User: What surface does this nanobody cover on its target, a polymer-forming cytoskeletal protein?

Target: MNTIIINGQRFNTSGNNISVTNNQVIVDGKVVQGNLSGIVEVKFEGDLASLKCNGSATVNGNVFGSVNAGGSVDCGDVGKNIDAGGSVTCGFVGGNIDAGGSVRYKK

Starting nanobody: DVQLVESGGGLVQPGGSLRLSCAASGFTSSLRNMGWFRQAPGKEREFIGGIFVKIGSTYYAVSVKGRFTISRDNSKNTLYLQMNSLRPEDTAVYYCAAATSLSAGDNGDADYWGQGTLVTVSS

Structure prediction before any mutation:
Amino acid sequence: MNTIIINGQRFNTSGNNISVTNNQVIVDGKVVQGNLSGIVEVKFEGDLASLKCNGSATVNGNVFGSVNAGGSVDCGDVGKNIDAGGSVTCGFVGGNIDAGGSVRYKK
Amino acid sequence: DVQLVESGGGLVQPGGSLRLSCAASGFTSSLRNMGWFRQAPGKEREFIGGIFVKIGSTYYAVSVKGRFTISRDNSKNTLYLQMNSLRPEDTAVYYCAAATSLSAGDNGDADYWGQGTLVTVSS
Repeated sequence: MNTIIINGQRFNTSGNNISVTNNQVIVDGKVVQGNLSGIVEVKFEGDLASLKCNGSATVNGNVFGSVNAGGSVDCGDVGKNIDAGGSVTCGFVGGNIDAGGSVRYKK
Repeated sequence: DVQLVESGGGLVQPGGSLRLSCAASGFTSSLRNMGWFRQAPGKEREFIGGIFVKIGSTYYAVSVKGRFTISRDNSKNTLYLQMNSLRPEDTAVYYCAAATSLSAGDNGDADYWGQGTLVTVSS
């Protein structure tokens, strides 16, 4: 069971493909939270298929695909790209990093 | 373009093992990562695990950690999934997936998908 924290609210899920779209949180293609407003921040414990949100993202784990965040990103290894409005702290990235702030590598 | 073809699916008893293969062909020098997804009947597609091609690191979803092992034969551009201690809930179509350096913009999880191979775990 993975832990996801969305704007400080804790959820447990078995899903690992996370998208925040149109004020909704979608996990593995299913809406698990609606009626969100403003900037949505995501924290995730575990490995993900991908992550998209309009706020900052923290993933204690690796990402197969891409991470898209409107704010900063802190994560492990990423298979594709990181696109962040703020700073990025990450491991290995297979693709590109597009950050509005600084980029720091773990190891 | 890259083509992915899975093989090795079939019927197996609970507690058994299977090894799936995914042969990659075409413009394989562009591959950044490869991995496995599965979709059980009536369920959403689930990410199982992957391998970062350049550094060789593997990682797994919690549901399969300790039971499944991903490996890759660089000389043959073939990805493997070794599945042990299989359970009826592992019954699904298993998809090979890959991401490349040629993808414009961000598209989420994968750029290329195989056709899938069916694994059925039943007595």

Model: It covers a patch of loops and adjoining strand residues, where the target's aromatic F64 and F92 lie among glycines and polar groups such as N62, D77 and K80. Numbering is sequential along each chain, not an antibody scheme. All structures and outcomes here are computed predictions, plausible but unconfirmed by measurement.

User: What does M34W+D109E do to the binder?

Model: M34 in CDR1 grazes target F64, while D109 in CDR3 hydrogen-bonds to target N17 and rests on A49. Predicted affinity decreases. The variant has no reliable placement, so contacts cannot explain why.

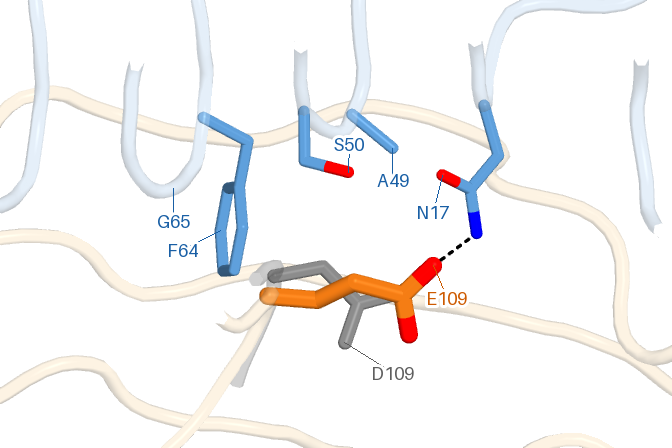
D109E near target N17 and A49, with the old side chain gray, the new one orange and target residues blue. Throughout, dashed lines are the polar contacts of just the one model drawn; only those that persist from model to model count as bonds in the text.

User: And N33D+G105L?

Model: N33 in CDR1 hydrogen-bonds to the backbone of target F64 and lies against F64 and G79. G105 in CDR3 brushes target N81. The pair decreases predicted affinity and leaves the binding geometry uncertain. Aspartate lacks asparagine's hydrogen-bond donor, which may matter, though leucine could also contribute.

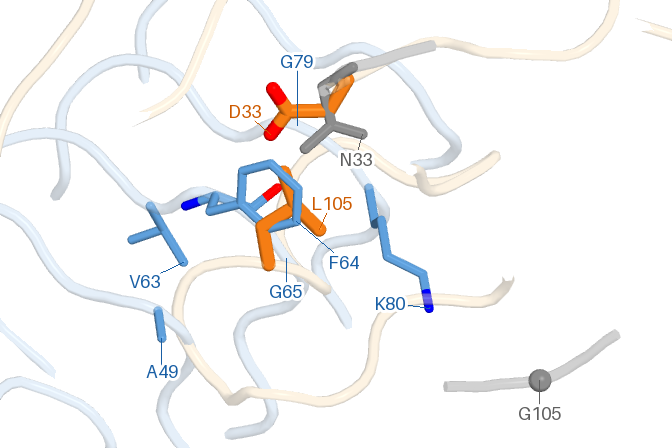
N33D+G105L overlaid on the earlier pose, near target F64 and G79.

User: What about N33R+F52S?

Model: N33 has that backbone bond, and F52 in CDR2 covers target N62, D77, V78, G79 and F92. Again predicted affinity decreases, with no dependable pose. Arginine may be too long for its site, or serine too small and polar.

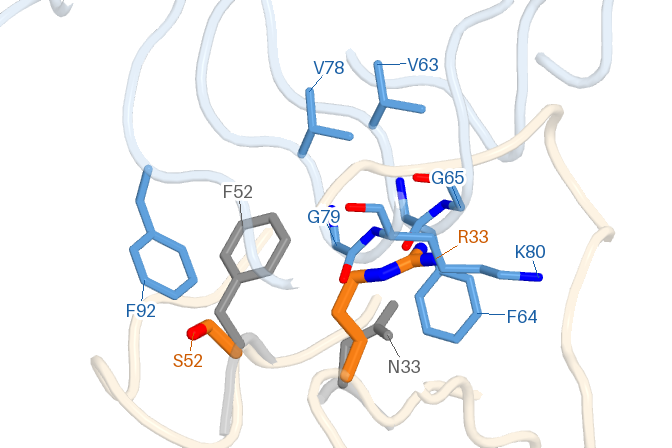
N33R+F52S overlaid on the earlier pose, near target F64, V78 and F92.

User: How does Y59S+D109E fare?

Model: Y59 in CDR2 lies across target D47, N62, V63 and F64, and D109 meets target N17 and A49. Predicted affinity increases greatly, making this the best design so far. S59 touches only D47, while E109 keeps the aspartate's contacts. Binder F52 gains target V63 and F64, and binder S57 bonds to target D77. Removing the tyrosine may let CDR2 settle better, but the edits' effects are not separated.

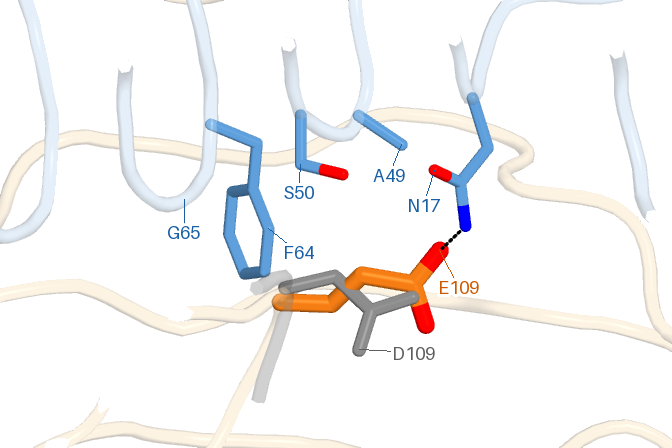
D109E beside target N17, A49 and S50.

User: From there, what does N33D+A99G do?

Model: N33 bonds to the target's F64 backbone, and A99 in CDR3 leans on target K80. There is a large decrease in predicted affinity, and no trustworthy pose. Both contacts may suffer, and glycine may also loosen CDR3.

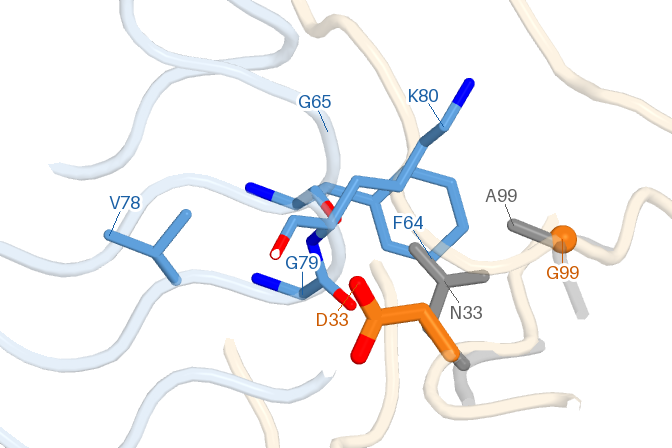
N33D+A99G overlaid on the earlier pose, near target F64 and K80.

User: And M34W+A110T?

Model: M34 only skims target F64, and A110 in CDR3 skims F64 and K80. Predicted affinity increases, and both edits are kept. T110 now packs against F64, while W34 stays marginal. Fuller cover of that ring is a plausible reason, though tryptophan could act within the nanobody's fold.

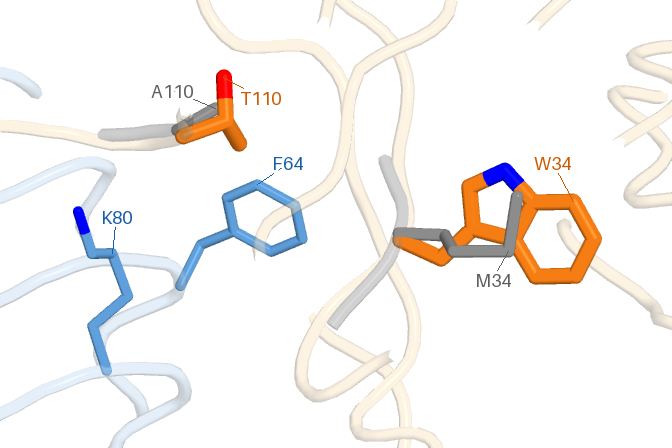
M34W+A110T with target F64 and K80.

User: What happens with N33T+S101Q?

Model: N33 holds the backbone of target F64, while S101 in CDR3 has no lasting target contact. This variant decreases predicted affinity. T33 still touches F64 and G79 but loses the hydrogen bond, and Q101 just reaches target G94 and N96. The missing bond may be responsible, along with the loss of binder S57's bond to target D77.

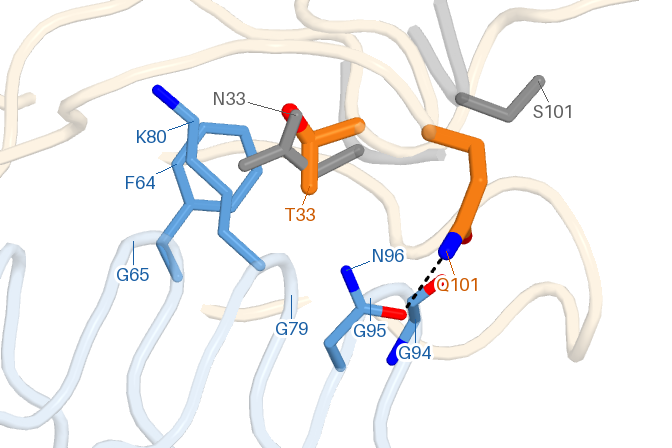
N33T+S101Q near target F64, G79, G94 and N96.

User: What about D106S+T110Y?

Model: D106 in CDR3 hydrogen-bonds to target N81, and T110 sits against target F64. Predicted affinity decreases sharply, and the placement becomes unreliable. Tyrosine may crowd F64, or serine may give up the N81 bond.

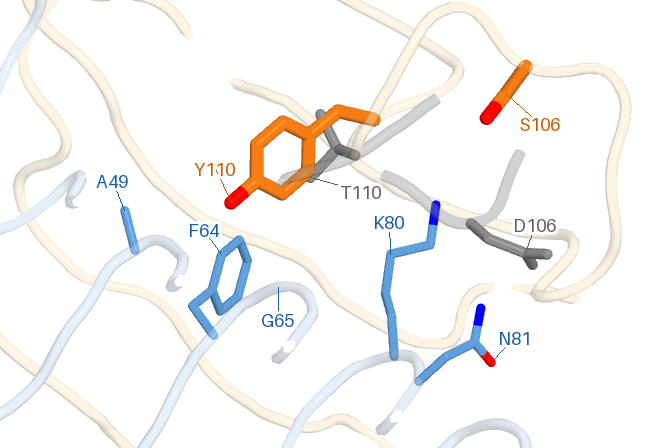
D106S+T110Y near target F64, K80 and N81.

User: And W34L+D106Y?

Model: W34 grazes target F64, and D106 bonds to target N81. The result is a steep decrease in predicted affinity. L34 remains marginal, and Y106 only brushes target S66 and K80. Binder E109 loses target N17 and A49, and binder T110 loses F64, suggesting that CDR3 shifts.

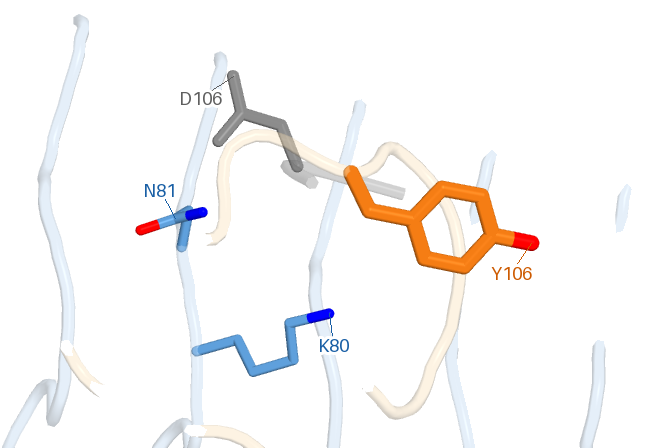
D106Y beside target K80 and N81.

User: What does reverting with S59Y+E109D do?

Model: S59 touches target D47, while E109 bonds to target N17 and contacts A49. Predicted affinity decreases greatly. No reliable pose emerges to explain it, but the result agrees with the earlier gain from the opposite edits.

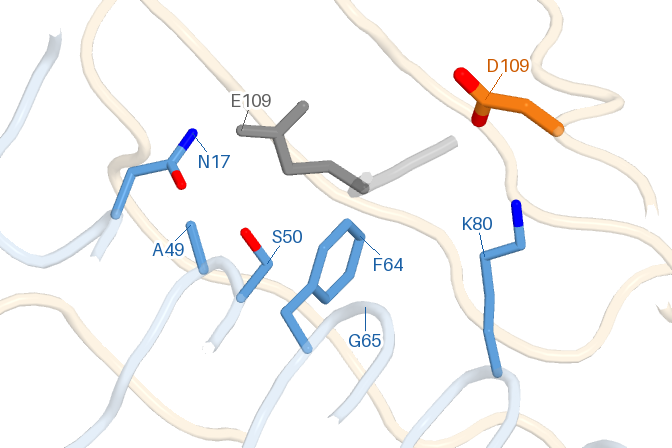
E109D overlaid on the earlier pose, near target N17 and A49.

User: How about N33R+K54H?

Model: N33 bonds to the backbone of target F64, and K54 in CDR2 lies against target F92. Together the edits strongly decrease predicted affinity, leaving the geometry unresolved. Arginine probably cannot reproduce the short amide's bond, although histidine's share is unknown.

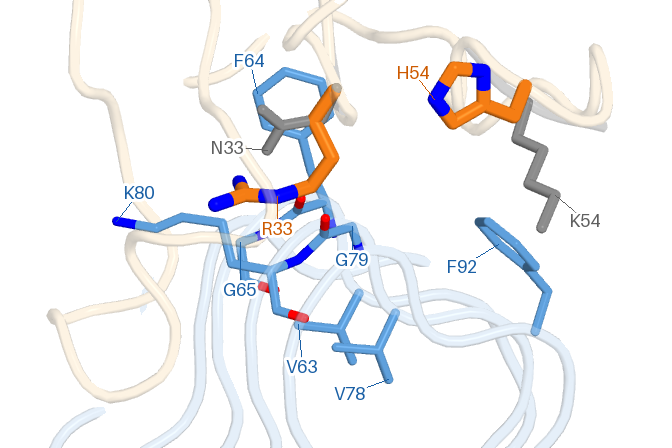
N33R+K54H overlaid on the earlier pose, near target F64 and F92.

User: And F52I+S101Q?

Model: F52 spans target N62, V63, F64, D77, G79 and F92, while S101 has no steady partner. Predicted affinity increases, so this becomes the best design so far. I52 fits against target D77, V78, G79 and F92, and Q101 remains free. Binder S57 and T58 gain hydrogen bonds to target N62, although binder D111 loses its salt bridge to target K80 and binder E109 its bond to N17. A compact hydrophobic side chain may let CDR2 lie closer, but its effect is not isolated.

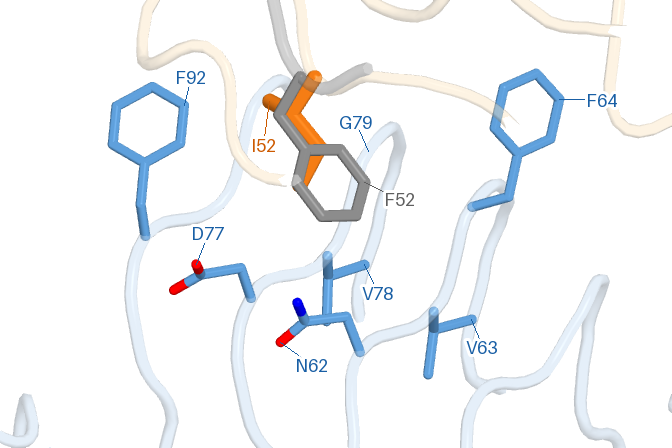
F52I among target N62, D77, V78, G79 and F92.

User: What does G50I+I55F do to that design?

Model: Both sit in CDR2, where G50 brushes target F64 and I55 rests on target F92. Predicted affinity decreases steeply, with no credible placement. Both edits add bulk, so crowding is a reasonable guess.

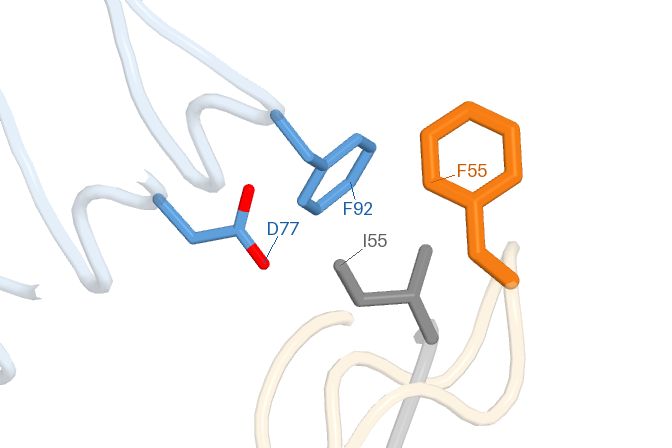
I55F beside target D77 and F92.

User: And R32T+E109M?

Model: R32 in CDR1 bonds to target N81 but sits near the like-charged K80. E109 contacts target S50 and G65 and bonds to the S66 backbone. Predicted affinity is essentially unchanged, and the edits are not kept. T32 bonds to the backbone of target G79 and touches G94, while M109 lies against target N17, A49 and S50. New contacts and relief of charge repulsion may offset the lost bonds.

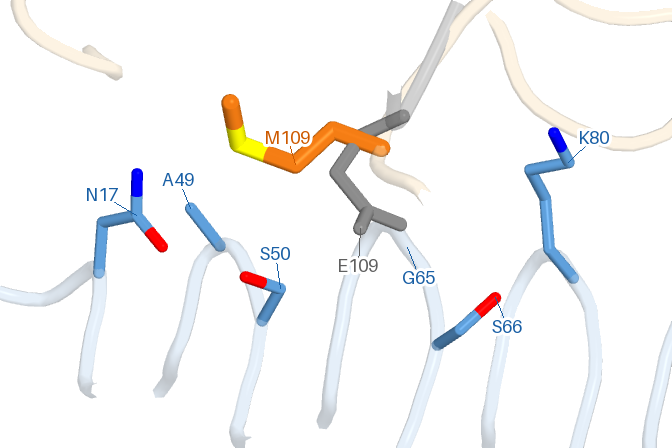
E109M near target N17, A49, S50 and S66.

User: What does S59Y+E109D do with I52 present?

Model: S59 touches target D47, and E109 meets target S50, G65 and S66. A large decrease in predicted affinity follows. D109 bonds to S50 and S66. Y59 contacts target D47 and N62 and bonds to D77, while binder S57 loses its bonds to N62 and D77. Tyrosine may therefore make its contacts at a neighbour's expense.

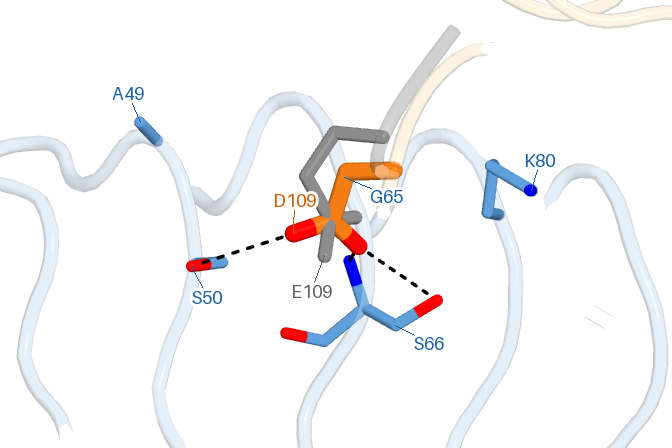
E109D beside target S50, G65 and S66.

User: How does R32H+I52M fare?

Model: R32 bonds to target N81, and I52 covers target D77, V78, G79 and F92. Predicted affinity decreases. H32 merely grazes target G94, and M52 gains target N62 but leaves F92, as does binder K54. Poorer cover of that ring may contribute, alongside binder S57's lost bond to N62.

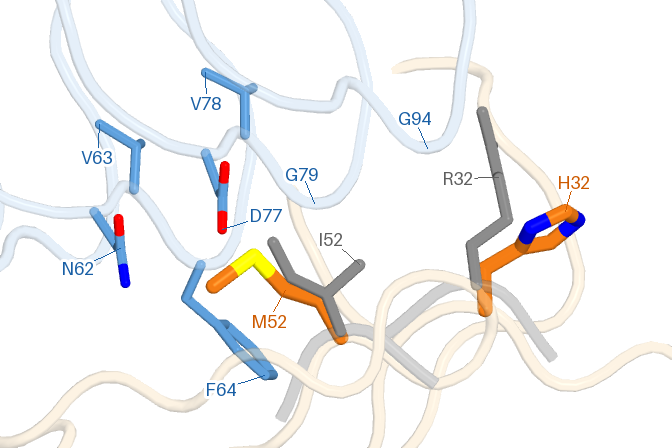
R32H+I52M near target N62, D77, V78 and G94.

User: And I52N+E109D?

Model: I52 lies on target D77 through G79 and F92, while E109 reaches the target's S66 backbone. This pair decreases predicted affinity greatly. N52 bonds to the backbone of target V78 but loses the packing, and D109 touches only target K80. One new hydrogen bond probably cannot repay the contacts lost at both positions.

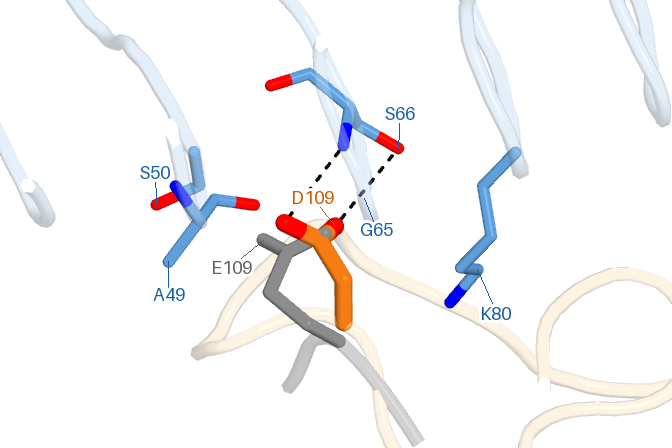
E109D near target S50, S66 and K80.

User: What about N33D+T58D?

Model: N33 bonds to the backbone of target F64, and T58 in CDR2 makes a backbone hydrogen bond to target N62. Predicted affinity decreases sharply. D58 preserves its bond, whereas D33 touches target F64, G79 and K80 without one. Binder F47 also loses its bond to target N16. Every variant replacing N33 fares worse, which suggests the amide matters, though each carries a second edit.

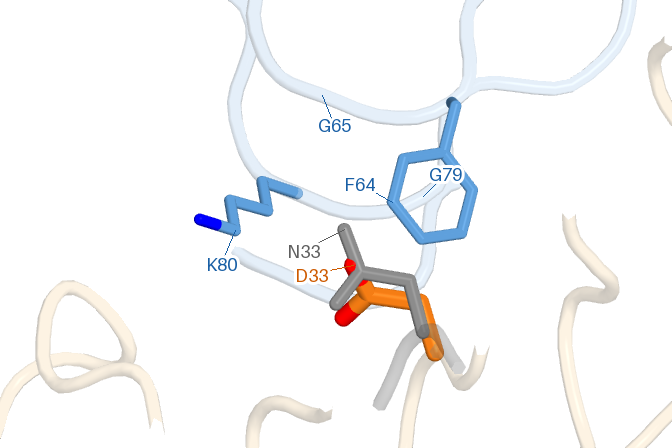
N33D among target F64, G79 and K80.

User: And R32Y+S59Y?

Model: R32 bonds to target N81, and S59 rests on target D47. The decrease in predicted affinity is large. Y32 lies on target G94 and G95, while Y59 contacts target D47, V63 and F64 and bonds to the F64 backbone. Binder S57 again loses its bonds to target N62 and D77, this time with E109 intact, suggesting that tyrosine at 59 disturbs CDR2.

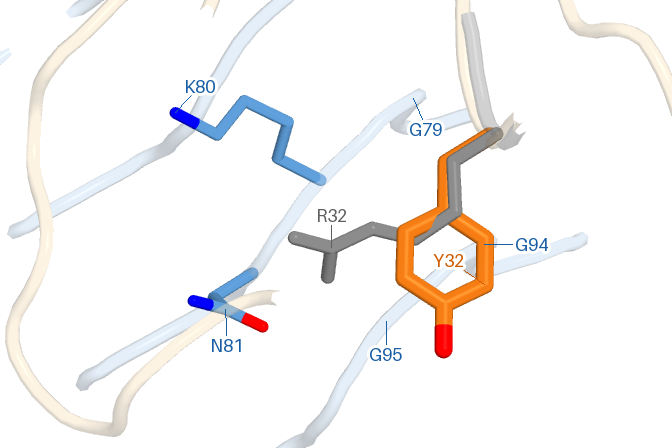
R32Y near target N81, G94 and G95.

User: Which design comes out best overall?

Model: It carries M34W+F52I+Y59S+S101Q+D109E+A110T. Its predicted affinity increases greatly over the start, and its interface is modelled with confidence.

Final nanobody: DVQLVESGGGLVQPGGSLRLSCAASGFTSSLRNWGWFRQAPGKEREFIGGIIVKIGSTSYAVSVKGRFTISRDNSKNTLYLQMNSLRPEDTAVYYCAAATQLSAGDNGETDYWGQGTLVTVSS

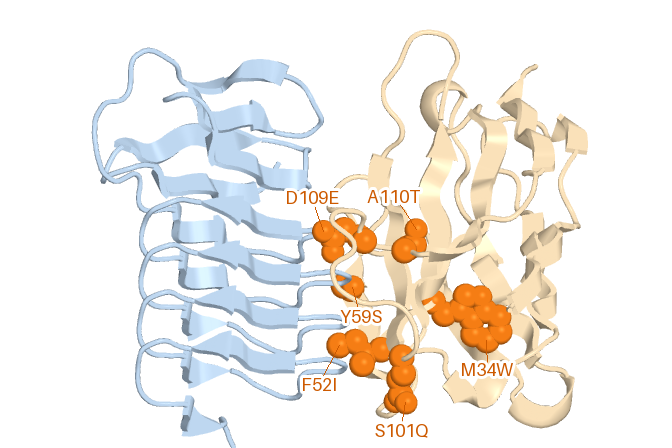
The final complex, with the target pale blue, the binder pale orange and side chains that differ from the start as orange spheres.

User: So what does this target want from a binder?

Model: The predictions favor close cover of its two phenylalanines, supported by hydrogen bonds. Target F64 is met by the binder's framework F37 and F47, a modest threonine at 110, and an asparagine at 33 that bonds to its backbone. Target F92 is covered by a compact, branched hydrophobic residue at binder position 52, together with K54 and I55.

They also favor a small residue at binder position 59, with S57 and T58 placed to bond to target N62, and S57 to D77 as well. At binder position 109, reach may matter more than charge, since methionine is tolerated in place of glutamate when paired with T32.

Because edits come in pairs, these preferences remain inferences. With that limit, the predictions argue against replacing N33, putting a small polar residue at 52, restoring tyrosine at 59, or adding bulk at 50, 55 or 106, or an aromatic ring at 110.